The target was a peptidase M15C domain-containing protein.

Target sequence: MTLSEKQQLFTVMVANLIHWAEEHGYRLTFGEAYRTPEQAALNAKKGSGITNSLHTQRLAVDFNLFVNGQYKTNTADYLPLGEYWESLGGTWGGRFKSRPDGNHFSLEHNGVR

Starting nanobody, numbered sequentially along the chain: EVQLVESGGGLVQPGGSLRLSCAASGFRNFVFAMSWVRQAPGKGLEWIGRIDAVGKAYYNPSLKSLVTISRDNSKNTLYLQMNSLRAEDTATYYCAKHKPGVPPGSRSIGDLDYWGQGTTVTVSS

This is the structural model for those sequences.
């Protein structure tokens, strides 16, 4: 699968997640989707990201979750979305051991999550 | 309406090979994990394997040396390649869609929510 084919698959998988979330009472807003290489380098310098982040390759997106009008801030709150995303073949950031990130949804690429 | 249609079954001699296809339609997008399952005459259902949208496949350990699952998302099509077929591989072969939220590598048939009608493979001299 070429990079552009994977990016197209990712986009369609995100659309599917959004529709599923809406059907199940999960309201979403976008967090970060595309991240410039400059921003990724800055995040890595601060210790808050990596330079080869999947956000720089259009293979990751962050979401903010609202349930009954309440913004959800704990990784565990995102578990239903994470499990759905994983069932499609995606990588959910809530599984990351050192820095769980429930907002993060991606496709693994070249060993990067 | 979601539809799954298997094809490529038929009569094959022992030792032969066969490729089955599963054409999917009625999906807004073809991003779900898919499985192949078979049922020999008078027997229960046997899970063969699962493949996710990114092409990672998981197999029944007893069959993994005999089968290969692939998919072509551009054609909404799932494939099952079978080699070195034996009389005991005579069965109806089904493709099916997984419910979302099931852990990767799950072997559960109970998590399959849409099934094709099946294609019959007969391995006989």

All structures and effects here came from computed predictions, and none was measured.

The first design was G101→M, in the binder's CDR3, where the glycine backbone had hydrogen-bonded to target S87. The substitution was predicted to be a large setback. The variant could not be placed reliably on the target. Glycine may let the loop approach the S87 helix more closely than a residue with a side chain can.

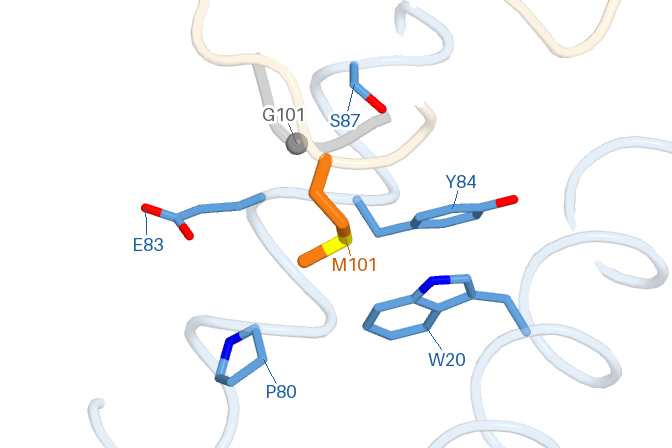
G101→M laid onto the earlier pose near target W20, Y84 and S87, with the old side chain gray, the new one orange and target residues blue. The close-ups each come from a single predicted structure, whose polar contacts are dashed; the description keeps to bonds found in a majority of the models.

F32→L + G101→T changed a CDR1 ring resting on target L88 and the glycine bonded to target S87. With this pair, predicted binding appeared greatly diminished. No dependable pose emerged. Losing glycine might have been enough, so the leucine's effect stayed unknown.

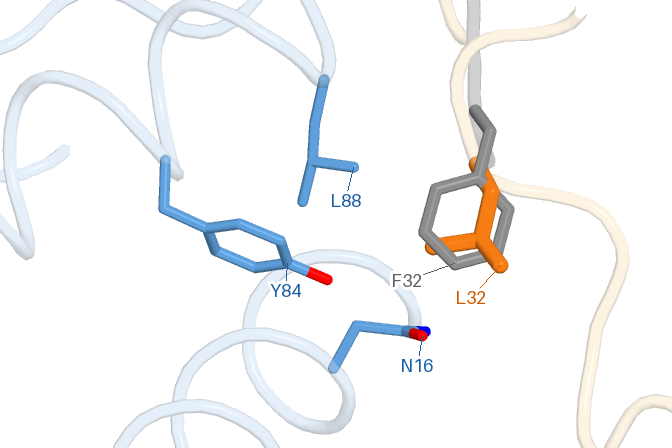
F32→L beside target N16, Y84 and L88.

In N29→Y + P100→G, the asparagine had touched target V12 and hydrogen-bonded to target N16, while the proline had lain against target Y84. This variant of the incumbent was modelled as a much weaker binder. Its placement was uncertain. Tyrosine may not reproduce the short amide's hydrogen bond, and glycine may have loosened CDR3.

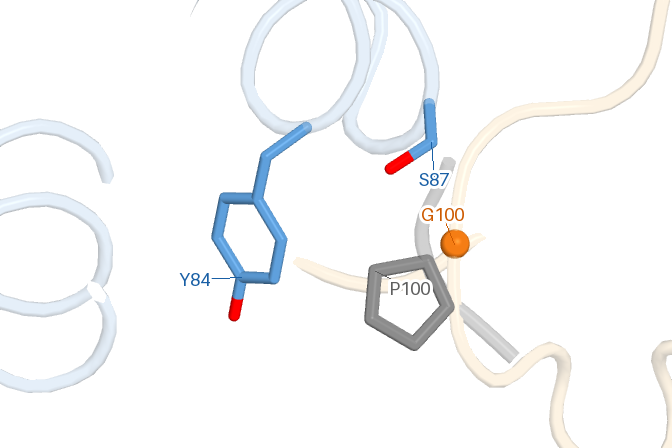
P100→G laid onto the earlier pose, with target Y84 and S87.

P100→W + G101→S replaced the CDR3 neighbours that met target Y84 and S87. Swapping them in was expected to leave a far weaker binder. The complex did not settle into a clear arrangement. Either the bulky indole or the loss of glycine could have disturbed the loop's fit.

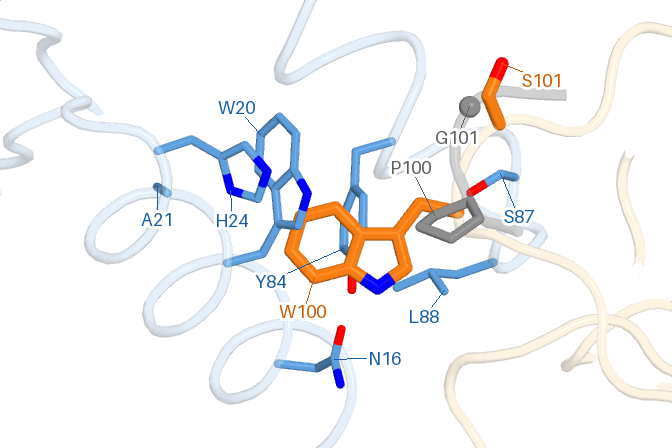
P100→W + G101→S laid onto the earlier pose, near target W20, Y84 and S87.

R28→W + K56→F altered an arginine lying against target H19 and a CDR2 lysine with no lasting target contact. The pair was likely a major setback, according to the prediction. No trustworthy contacts were available to show which new aromatic residue was responsible.

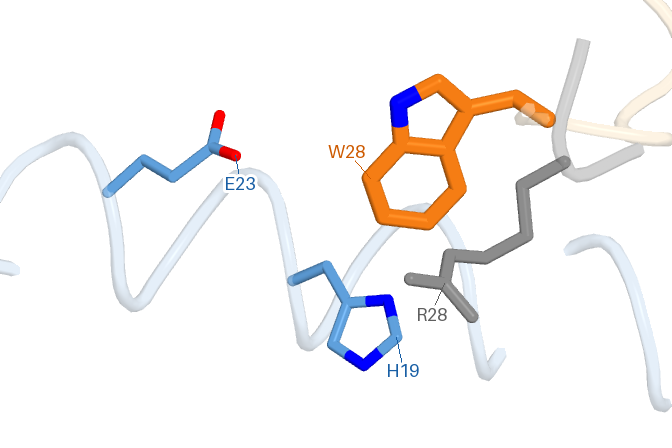
R28→W laid onto the earlier pose, with target H19 and E23.

V31→F + P104→A changed a CDR1 valine nestled among target M13, N16 and L88, and a CDR3 proline that grazed target E86. In their presence, computed binding fell sharply. The binding mode was unresolved. Phenylalanine may have been too large for the valine's space, though the alanine could also have contributed.

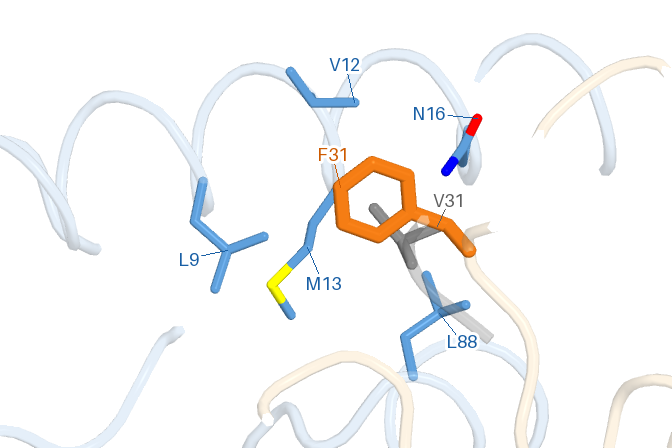
V31→F among target L9, V12, M13, N16 and L88.

R28→T shortened the CDR1 side chain that leaned on target H19. The variant was predicted to bind about as well as the incumbent, and it was not carried forward. The threonine made no persistent contact, while binder V31 picked up target V12. The contact with target H19 therefore seemed dispensable.

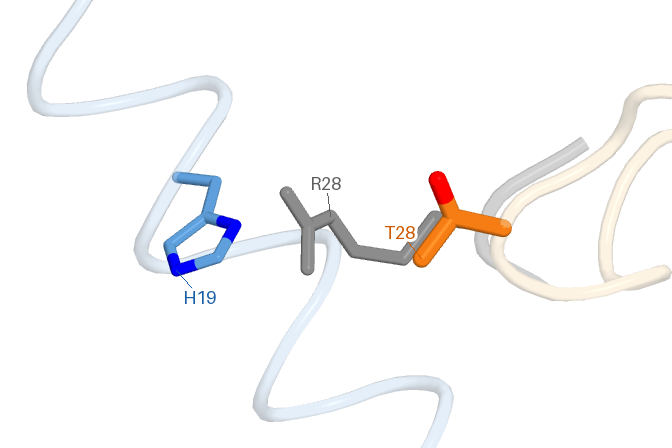
R28→T beside target H19.

F32→W + P104→E enlarged the ring on target L88 and put an acid where proline had brushed target E86. The exchange left a much poorer binder in the prediction. With no credible pose, crowding by tryptophan and repulsion between the glutamates remained only possibilities.

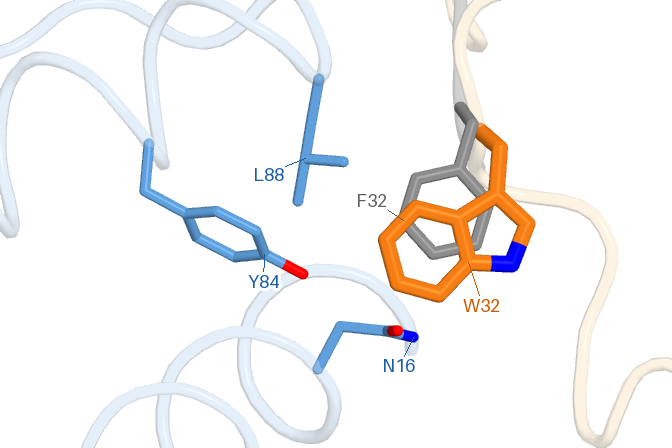
F32→W with target N16, Y84 and L88.

F32→Y + D52→S involved the ring against target L88 and a CDR2 aspartate against target G89. This was computed to be a large step backward. The nanobody had no well-defined position. A tyrosine hydroxyl might be costly to bury beside leucine, but its effect was not separated from the serine's.

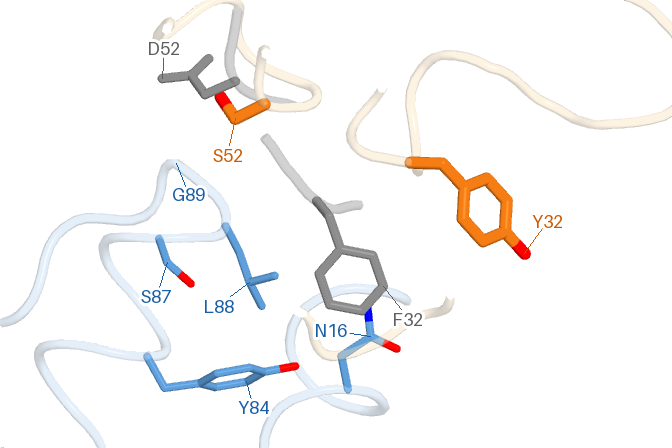
F32→Y + D52→S near target Y84, S87, L88 and G89.

G101→E placed an acid at the glycine whose backbone bonded to target S87. With glutamate there, modelled binding appeared severely reduced. Again the pose was unreliable. Since a nonpolar and a charged replacement had each failed alone, the likely requirement was glycine's small size or backbone freedom.

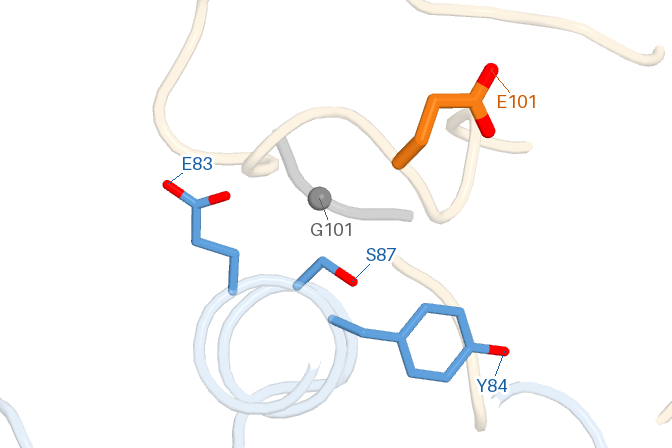
G101→E laid onto the earlier pose, with target E83, Y84 and S87.

H98→D + V102→T changed a CDR3 histidine with no stable target contact and a valine that only skimmed target S87. The variant was a stronger predicted binder and became the incumbent. The aspartate also lacked a steady partner, the threonine still skimmed target S87, and binder V31 gained contact with target V12. That same gain had accompanied R28→T without benefit, so the contacts did not explain the result.

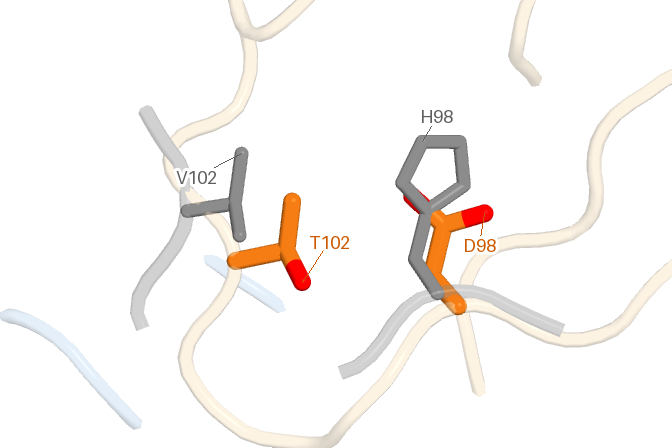
H98→D + V102→T, with no target residue near enough to draw.

V54→S + T102→Y replaced a CDR2 valine lying on target loop residues G89 and L107, along with the new threonine at the edge of target S87. Swapping in the pair was expected to weaken binding. No firm pose resulted. Serine may have given up useful nonpolar contact, or tyrosine may have crowded CDR3.

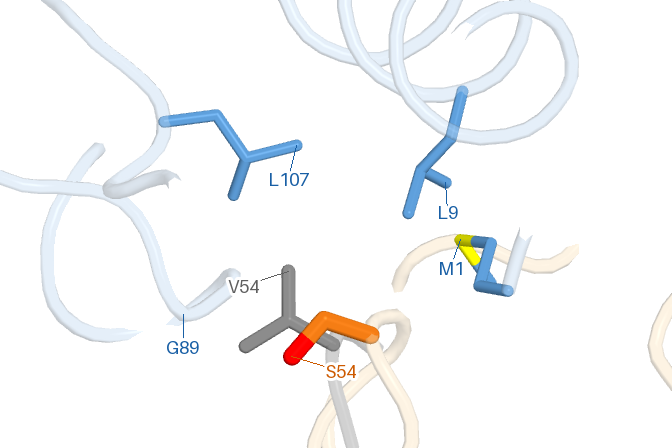
V54→S near target M1, L9, G89 and L107.

F32→Y + D52→N returned to the binder residues that met target L88 and G89. The prediction marked this as a large setback. The docking was again ambiguous. Both designs containing F32→Y had fared badly, which cast suspicion on the hydroxyl, but both had also changed binder D52.

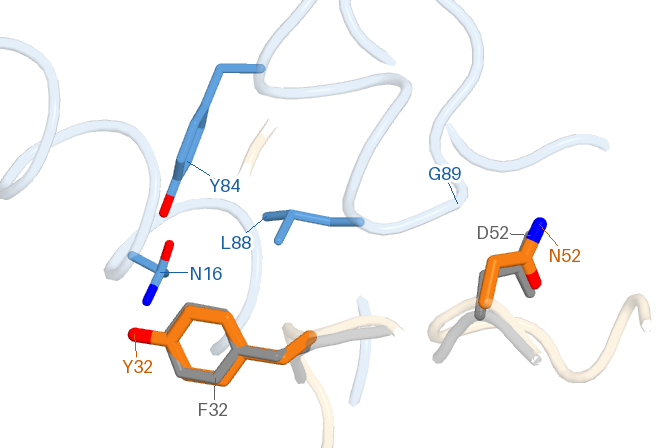
F32→Y + D52→N laid onto the earlier pose, with target N16, Y84, L88 and G89.

A53→S added a hydroxyl to the CDR2 residue whose backbone hydrogen-bonded to that of target L88. In its presence, predicted binding appeared much diminished. The variant's contacts could not be assigned. The hydroxyl may have been a poor match for a snug, nonpolar spot near target L9 and L88.

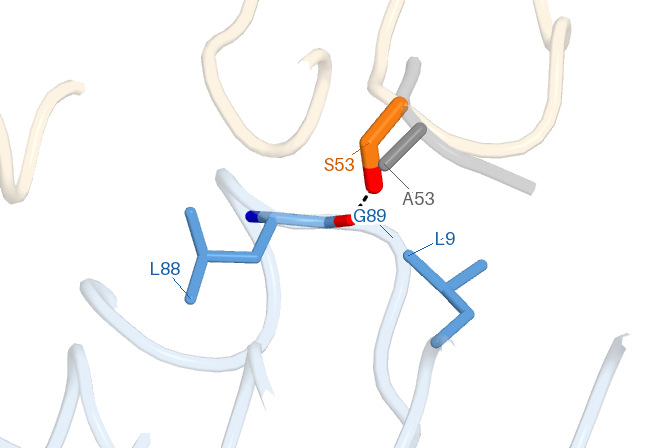
A53→S beside target L9, L88 and G89.

A33→V enlarged a CDR1 alanine that had only just reached target S87. This design was modelled as a far stronger binder and replaced the incumbent. The valine lightly touched target S87 and L88, but the contacts around it shifted. Binder V31 gained target L9 and traded its packing against target N16 for a backbone hydrogen bond. Binder A53 settled against target L88, while binder F32 lost that contact. The added bulk probably acted indirectly, by reseating CDR1 and CDR2 on the helices.

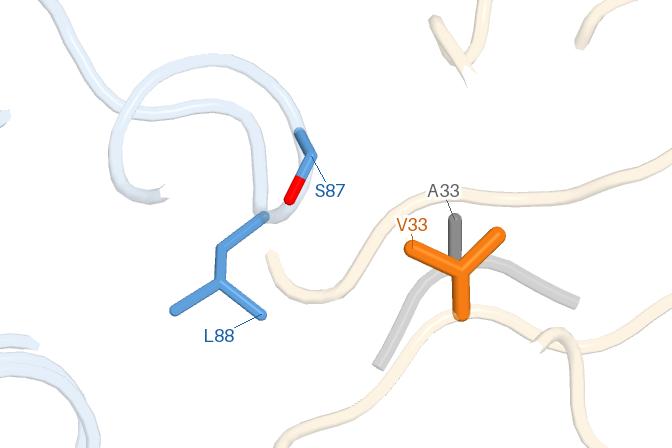
A33→V with target S87 and L88.

D52→L + P100→E changed an aspartate now resting on target L88 and G89, and the proline on target Y84. Swapping them in gave a stronger predicted binder, and both were carried forward. The leucine kept the aspartate's partners, and the glutamate both lay against target Y84 and hydrogen-bonded to it. Binder V33 closed onto target L88, and binder V54 gained a backbone bond to that residue while losing contact with target L9. Leucine plausibly suited the nonpolar patch better than a charge did, and a carboxylate can pair with a tyrosine hydroxyl, but neither substitution was tested alone.

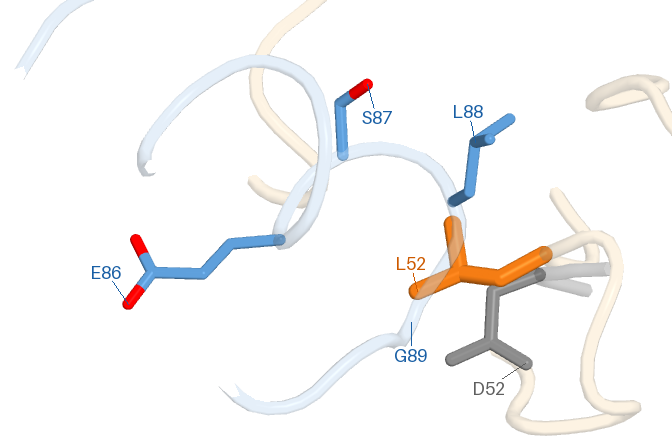
D52→L near target E86, S87, L88 and G89.

N29→W + L52→M replaced the asparagine engaging target V12 and N16, and the leucine on target L88 and G89. The pair was predicted to be a severe setback. The nanobody adopted a different pose, in which tryptophan had no consistent partner and methionine only grazed target S87 and L88. Losing the amide's hydrogen bond may have unseated CDR1, as suspected with N29→Y, though each design carried a second substitution.

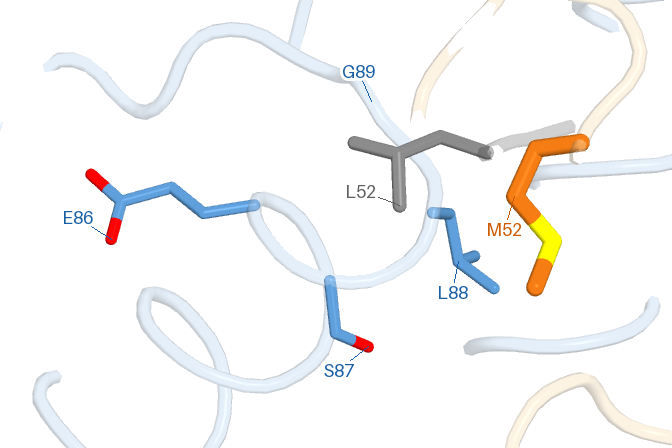
L52→M near target E86, S87, L88 and G89.

V31→I extended the valine that sat against target L9, V12 and M13 and bonded through its backbone to target N16. With isoleucine present, computed binding appeared far weaker. The new residue touched all of these and target L88, but without the hydrogen bond. Binder L52 and A53 lost their packing against target L88, and the alanine's backbone bond went too. Even one extra carbon seemed to prise CDR2 away, consistent with the crowding suspected for V31→F.

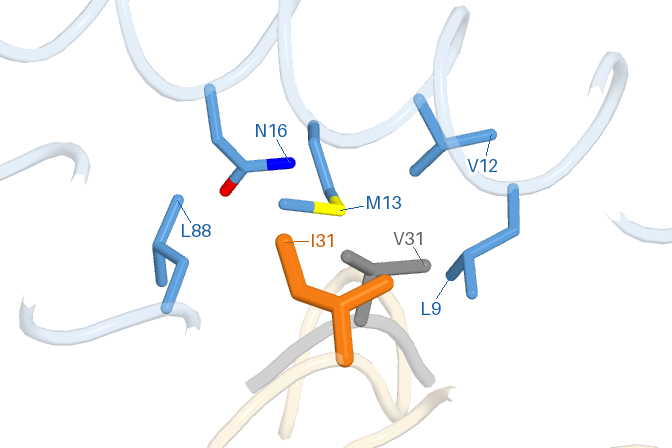
V31→I among target L9, V12, M13, N16 and L88.

A53→F put a ring on the alanine that rested against target L88 and bonded to its backbone. Relative to the incumbent, this was a much weaker predicted binder. The phenylalanine kept those interactions and reached target L9 and M13, and binder R28 formed a salt bridge with target E23. However, binder V31 shifted from target L9 and V12 toward target N16 and L88, and binder N29 lost target V12. The ring probably competed with CDR1 for the same hydrophobic surface.

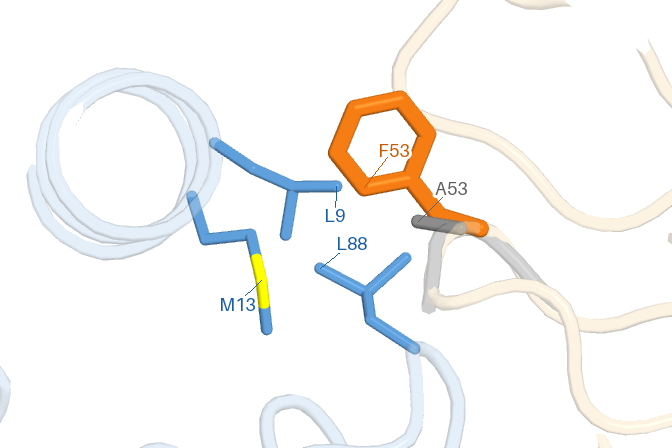
A53→F beside target L9, M13 and L88.

The best design overall carried A33→V + D52→L + H98→D + P100→E + V102→T. It was predicted to bind far better than the starting nanobody, with a confidently modelled interface.

Final sequence: EVQLVESGGGLVQPGGSLRLSCAASGFRNFVFVMSWVRQAPGKGLEWIGRILAVGKAYYNPSLKSLVTISRDNSKNTLYLQMNSLRAEDTATYYCAKDKEGTPPGSRSIGDLDYWGQGTTVTVSS

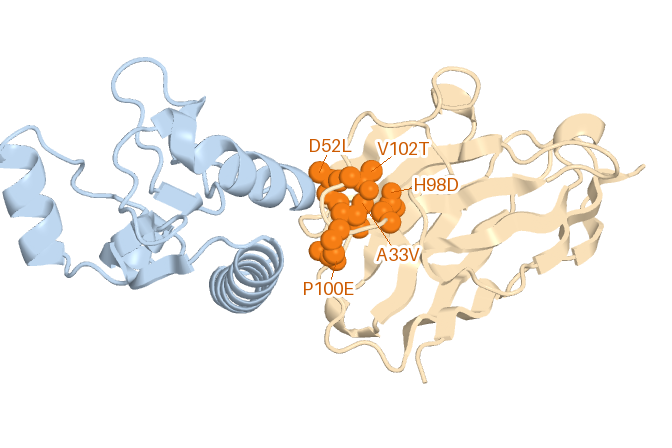
The whole final complex, with the target pale blue, the binder pale orange and the side chains that differ from the start as orange spheres.

The predictions favored a binder that covered the target's helical patch of L9, V12, M13 and L88 with closely fitted aliphatic side chains. On the binder, that meant valine at 31 and 33, alanine at 53 and, on evidence from paired substitutions, leucine at 52 and valine at 54, the last reaching target G89 and L107. Hydrogen bonds framed this core. They ran from the backbones of binder A53 and V54 to target L88, from binder N29 and the V31 backbone to target N16, and from binder E100 to target Y84. At the rim, binder P104 rested on target S87, and binder R28 bonded to target H19, although threonine had served as well at 28 in the starting design. Binder D98 and T102 helped as a pair, for no evident structural reason.

The predictions disfavored larger side chains at binder 31, and either a hydroxyl or a ring at 53. Replacing binder G101 was costly in the starting design, although its hydrogen bond was absent from the final interface. Aromatic residues at binder 29 and replacements of F32 also fared poorly, but were only tried in pairs. Extra contacts from a bigger side chain did not pay when they displaced a neighbouring loop.